Mutating a nanobody against a lactococcin 972 family bacteriocin

The target is a lactococcin 972 family bacteriocin from Actinomycetes.

Target sequence: MDGTVVGGWSEDGGYFSDPSATAVSEEIMPAAATGTPRHTGKAEYTIINGTSHKRAHGWTTWTGVLHYTHARLEHYWPHSGVIASSGRRWGKGGTEAYTRWVAYNPNKPSNGNGKARTYYGK

Starting nanobody binder, numbered sequentially along the chain: QVQLQESGGGLVQAGGSLRLSCAASGNILSINSMGWYRQAPGKERELVAGISSGGSTNYADSVKGRFTISRDNAKNTVYLQMNSLKPEDTAVYYCAVEVTLRDTPGESENYWGQGTQVTVSS

All structures and binding effects here are computed estimates that only experiments could confirm.

1. Q: What happens when the binder's Ser30 goes to Arg in CDR1, with Glu109 to Arg and Asn110 to Thr in CDR3? A: The design comes out far ahead in the prediction and becomes the parent sequence, the base for further mutations. Arg30 keeps serine's contact with target Phe16 and adds a hydrogen bond to the target's Gly13 backbone. Where Asn110 only grazed the target's Trp77–Ser80 loop, Thr110 rests against Pro78 and hydrogen-bonds to its backbone and to Ser80. Arg109 merely brushes that serine. Better anchoring at both sites may explain the gain.

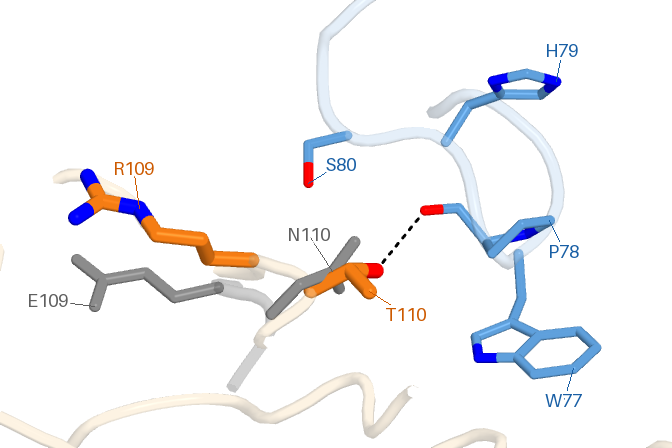
Asn110 to Thr and Glu109 to Arg near target Trp77 through Ser80, with old side chains gray, new ones orange and target residues blue. Dashes in these pictures mark polar contacts in a single prediction; the text follows the consensus of the predictions, so the two can differ.

2. Q: How does the binder fare with Met34 to Val in CDR1 and Thr104 to Ser in CDR3? A: It falls behind in the prediction, so the parent sequence stays. Both positions have only glancing contacts before and after, 34 with target Trp77 and 104 around target Arg88. Elsewhere, binder Ala96 loses its hold on Trp77 and binder Arg30 its bond to target Gly13, suggesting an indirect effect.

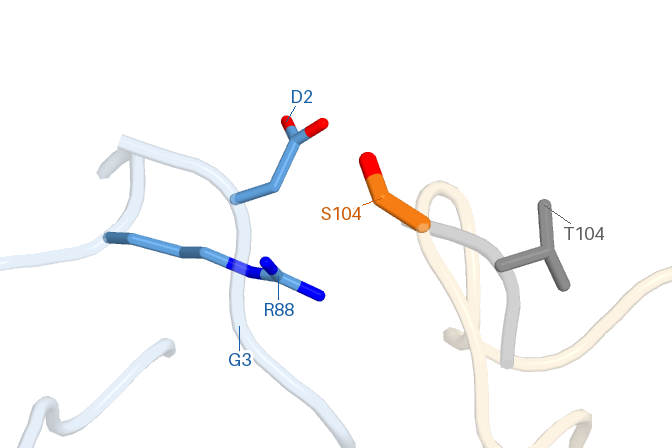
Thr104 to Ser beside target Asp2, Gly3 and Arg88.

3. Q: What follows from Gly35 to Val in the binder's CDR1, with Thr100 to Leu and Arg102 to Ile in CDR3? A: The design lands far behind in the prediction, with no reliable binding pose. In the parent sequence, Gly35 skims target Trp77, Thr100 lies against target Tyr119, and Arg102 forms a salt bridge with target Asp18. Isoleucine cannot offer that aspartate a polar partner, and the other additions may cause crowding.

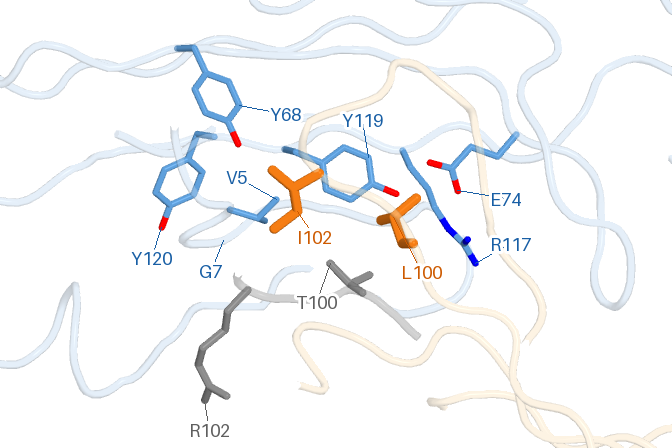
Arg102 to Ile and Thr100 to Leu, overlaid on the parent pose near target Val5, Arg117 and Tyr119.

4. Q: What if the binder takes Leu29 to Pro, Arg30 to Gly and Thr110 to Asp? A: These mutations are expected to reduce affinity sharply, and the model cannot place the binder with confidence. Leu29 normally nestles against target Val5, Phe16 and Asp18, Arg30 covers Gly13 and Phe16, and Thr110 holds Pro78. Proline restricts the backbone, glycine removes a side chain, and aspartate puts charge by a nonpolar ring; any of these could be responsible.

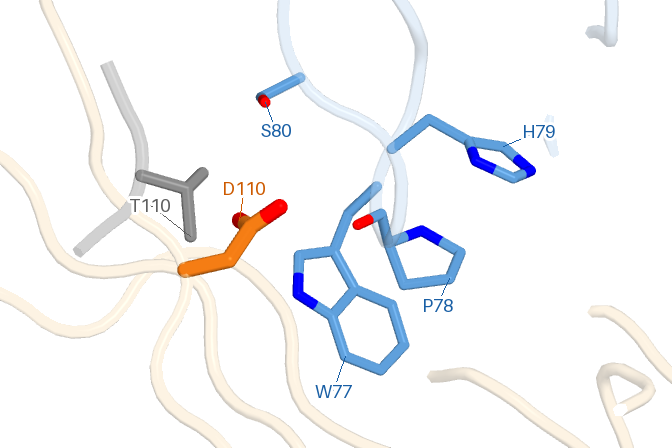
Thr110 to Asp beside target Trp77, Pro78, His79 and Ser80.

5. Q: How do Arg102 to Asn, Gly106 to Thr and Ser108 to Thr affect the binder's CDR3? A: The prediction puts this design far behind, without a dependable pose. Asparagine is neutral and may be too short to replace Arg102's link to target Asp18. Gly106 lies just beside target Arg72, while Ser108 hydrogen-bonds to target Tyr119, and branched side chains there could hinder the loop's fit.

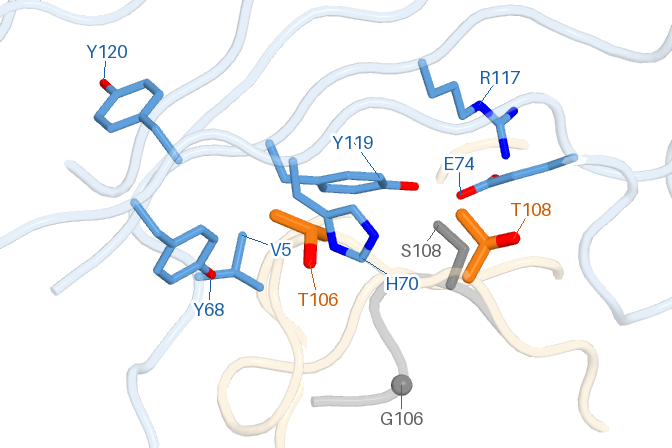
Gly106 to Thr and Ser108 to Thr, overlaid on the parent pose near target His70, Glu74 and Tyr119.

6. Q: What is the effect of the binder mutations Ala96 to Glu and Ser108 to Trp? A: A large drop in affinity is expected, and the binding arrangement is uncertain. Ala96 had sat against target Trp77 and hydrogen-bonded to it through the backbone, a setting that probably suits a long, charged side chain poorly. Tryptophan also needs much more room than the serine bonded to target Tyr119.

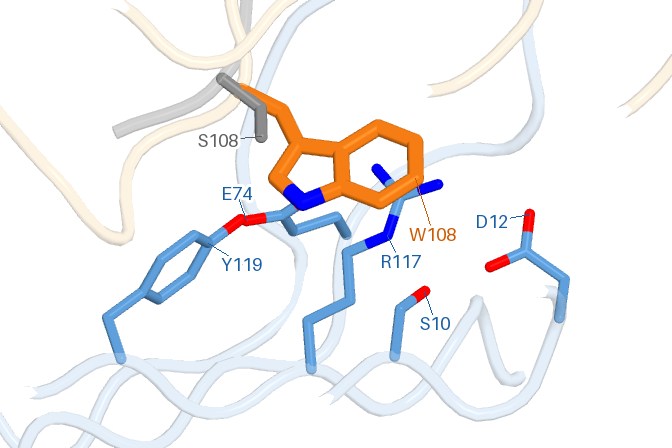
Ser108 to Trp, overlaid on the parent pose near target Glu74, Arg117 and Tyr119.

7. Q: Where do Ser33 to Trp in CDR1 and Ser108 to Ile in CDR3 leave the binder? A: It ends up far behind in the prediction, with no trustworthy pose. Ser33 already touches target Trp77, so a large ring may have nowhere to go. Isoleucine adds bulk and lacks the hydroxyl that Ser108 offered target Tyr119. The parent sequence remains design 1.

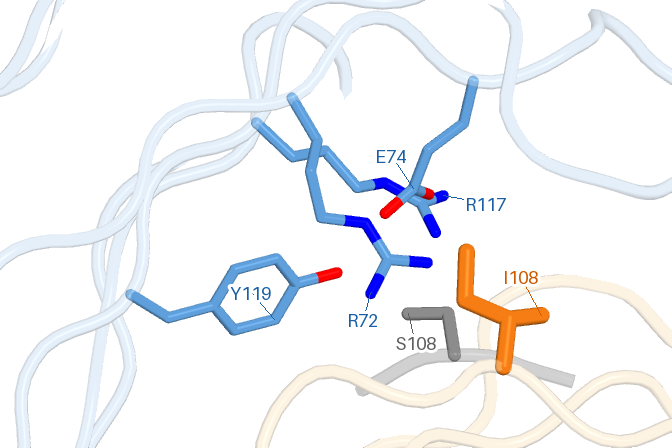
Ser108 to Ile beside target Arg72, Glu74, Arg117 and Tyr119.

8. Q: What happens with the binder mutations Arg30 to Tyr and Thr104 to Ser? A: They are expected to enhance affinity, and both enter the parent sequence. Tyr30 gives up arginine's bond to target Gly13 but stays against Phe16, where aromatic rings may pair well. Binder Asn32 regains contact with target Arg117. Ser104 has no lasting contact, where threonine had only faint ones. It also appeared in design 2, so its accompanying mutation probably makes the difference.

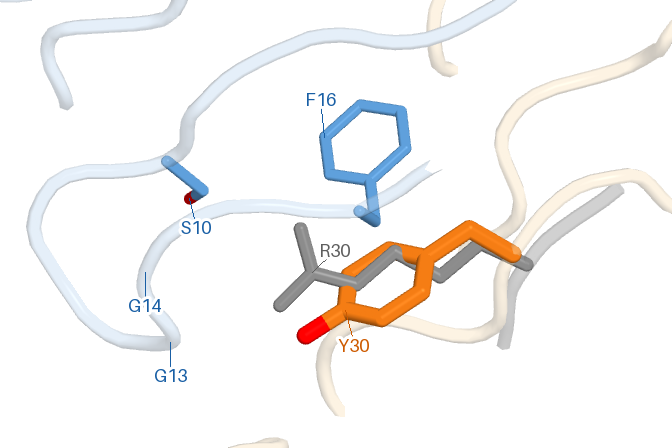
Arg30 to Tyr near target Ser10, Gly13, Gly14 and Phe16.

9. Q: How does the binder respond to Leu29 to Asp, Thr100 to Val and Ser108 to Val? A: It comes out far behind in the prediction, and no pose is convincing. Aspartate would replace leucine's nonpolar contact with target Val5 and Phe16 with a negative charge near Asp18. Val108 cannot reproduce serine's hydrogen bond, now to target Arg117. Val100 is similar in shape to the threonine against target Tyr119, making it a less likely cause.

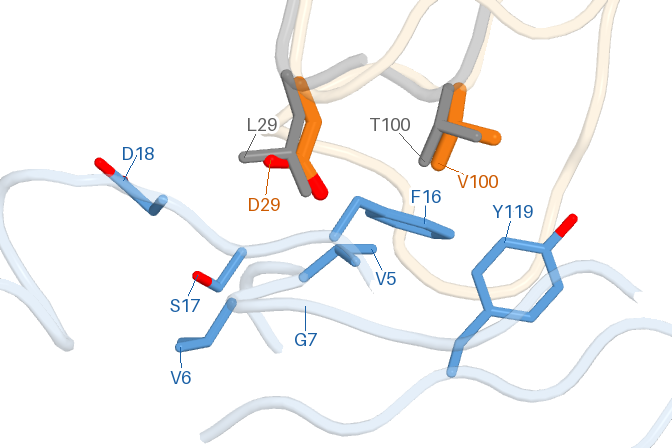
Leu29 to Asp and Thr100 to Val, overlaid on the parent pose near target Val5, Phe16, Asp18 and Tyr119.

10. Q: What do Ser33 to Met, Gly35 to Met and Thr100 to Trp do to the binder? A: Predicted affinity falls steeply, and the model finds no dependable way to seat it. Ser33 and Gly35 border target Trp77, while Thr100 meets target Tyr119. All these replacements are larger, so crowding is a plausible explanation.

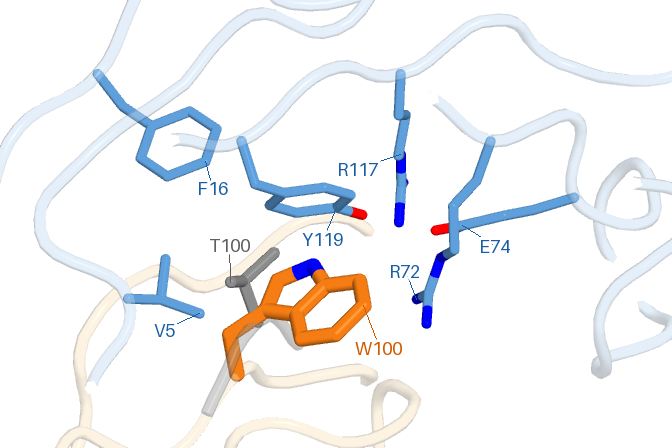
Thr100 to Trp near target Val5, Phe16, Arg117 and Tyr119.

11. Q: How does a binder with Tyr30 to His, Thr100 to Val and Arg102 to Tyr compare? A: It moves ahead in the prediction and becomes the parent sequence. His30 preserves the contact with target Phe16. Val100, with a methyl replacing a hydroxyl, touches both Phe16 and Tyr119 on the target, so valine itself is tolerated. Tyr102 retains the backbone pairing with target Val5, trades the Asp18 salt bridge for a hydrogen bond, and lies against Thr4 and Asp18. Reach and polarity may matter more here than charge.

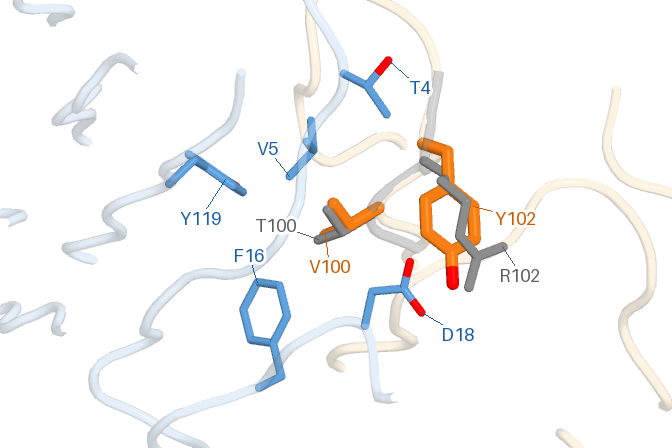
Arg102 to Tyr and Thr100 to Val among target Thr4, Val5, Phe16, Asp18 and Tyr119.

12. Q: What comes of the binder's Gly54 to Val in CDR2 and Ser108 to Gly in CDR3? A: The pair is expected to enhance affinity and is carried forward. Val54 settles against target Gly13, which glycine only grazed. Ser108 had been left with faint contacts, whereas Gly108 hydrogen-bonds through its backbone to target Arg72 and Tyr119. Losing the side chain may allow a closer approach, consistent with the setbacks in every design that enlarged this position.

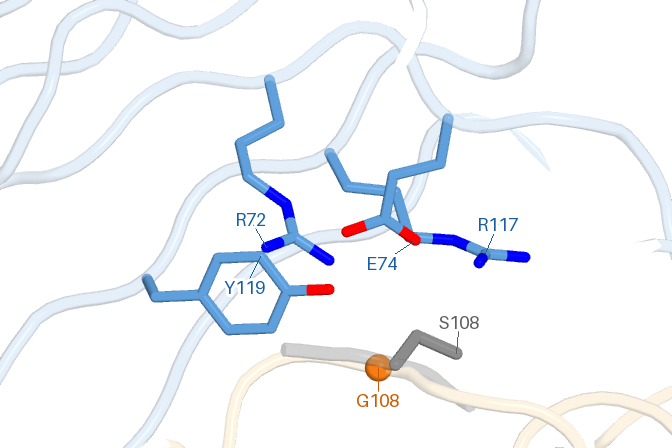
Ser108 to Gly beside target Arg72, Glu74, Arg117 and Tyr119.

13. Q: What results from His30 to Phe and Thr110 to Met in the binder? A: The design trails far behind the parent sequence in the prediction. Phe30 meets target Phe16 just as histidine did. Met110 spreads over target Trp77, Pro78 and Ser80 but loses threonine's hydrogen bonds. Binder Ala96 also loses its bond to Trp77, and binder Trp112 leaves Pro78. The weakened hold on this loop is the likelier cause.

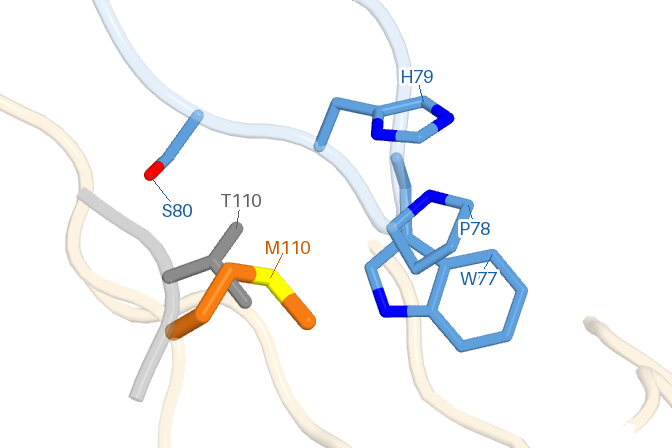
Thr110 to Met beside target Trp77, Pro78, His79 and Ser80.

14. Q: How do Glu98 to Asn, Leu101 to His and Pro105 to Ala change the binder's CDR3? A: They are expected to reduce affinity greatly. Asn98 removes a like-charge pairing with target Glu74 but also the salt bridge to target Arg117, which may matter more. His101, like leucine, hardly meets target Val5. Ala105 gains a backbone hydrogen bond to target Arg88, yet elsewhere binder Ser33 and Ala96 lose interactions with target Trp77.

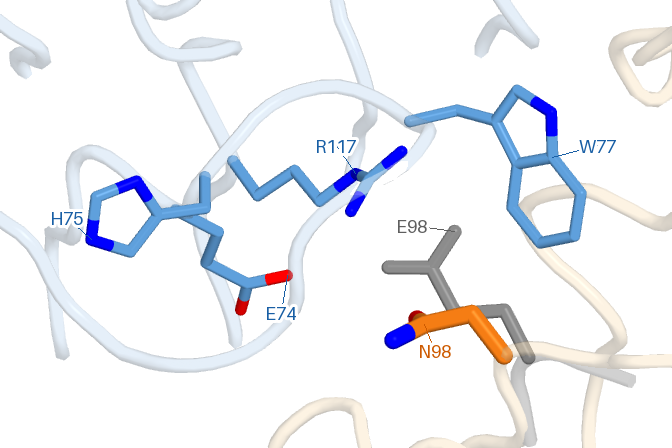
Glu98 to Asn near target Glu74, His75, Trp77 and Arg117.

15. Q: What about the binder mutations Asn32 to Leu in CDR1 and Thr110 to Asp in CDR3? A: This design comes out behind in the prediction and is not kept. Leu32 maintains contact with target Arg117 and adds Phe16. Asp110, however, only leans on target Ser80, losing threonine's hydrogen bonds and its contact with Pro78. Binder Ser33 and Ala96 again lose interactions with target Trp77, suggesting that the loop is held less well.

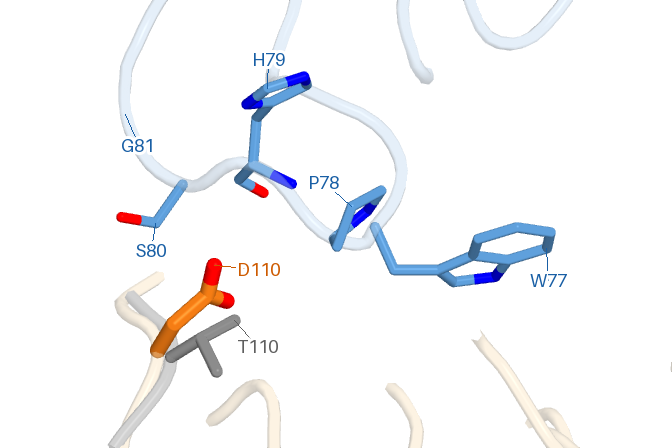
Thr110 to Asp beside target Trp77 through Gly81.

Design 12 is the best overall, far ahead of the start in the prediction and with a confidently modelled interface. It carries His30, Val54, Val100, Tyr102, Ser104, Gly108, Arg109 and Thr110.

Final binder sequence: QVQLQESGGGLVQAGGSLRLSCAASGNILHINSMGWYRQAPGKERELVAGISSVGSTNYADSVKGRFTISRDNAKNTVYLQMNSLKPEDTAVYYCAVEVVLYDSPGEGRTYWGQGTQVTVSS

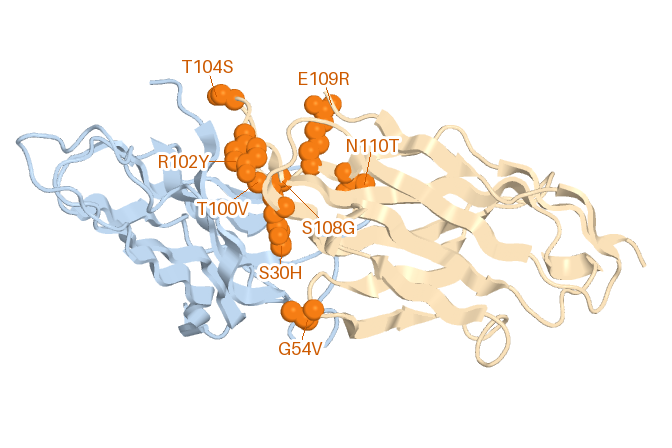
The final complex, with the target pale blue, the binder pale orange and side chains that differ from the start as orange spheres.

What does this target want from a binder? Mutations always came in groups, so preferences at single positions are inferences. Around target Val5, Phe16 and Tyr119, the predictions favor nonpolar Leu29 and compact Val100, with histidine or tyrosine at binder position 30. Nearby, Val54 covers target Gly13. Position 102 suits a long side chain, such as tyrosine or arginine, that offers target Asp18 a polar partner while its backbone pairs with Val5.

At the target's Trp77–Ser80 loop, the predictions favor small residues at binder positions 33, 35 and 96 and hydrogen-bonding Thr110, supported by framework Tyr37, Leu47 and Trp112. Binder Glu98 and Glu107 complement target Arg117 and Arg88, while Gly108 brings its backbone to Arg72 and Tyr119.

The predictions argue against added bulk at binder positions 33, 35, 96, 100 and 108, proline or aspartate at 29, and giving up Glu98 or Thr110.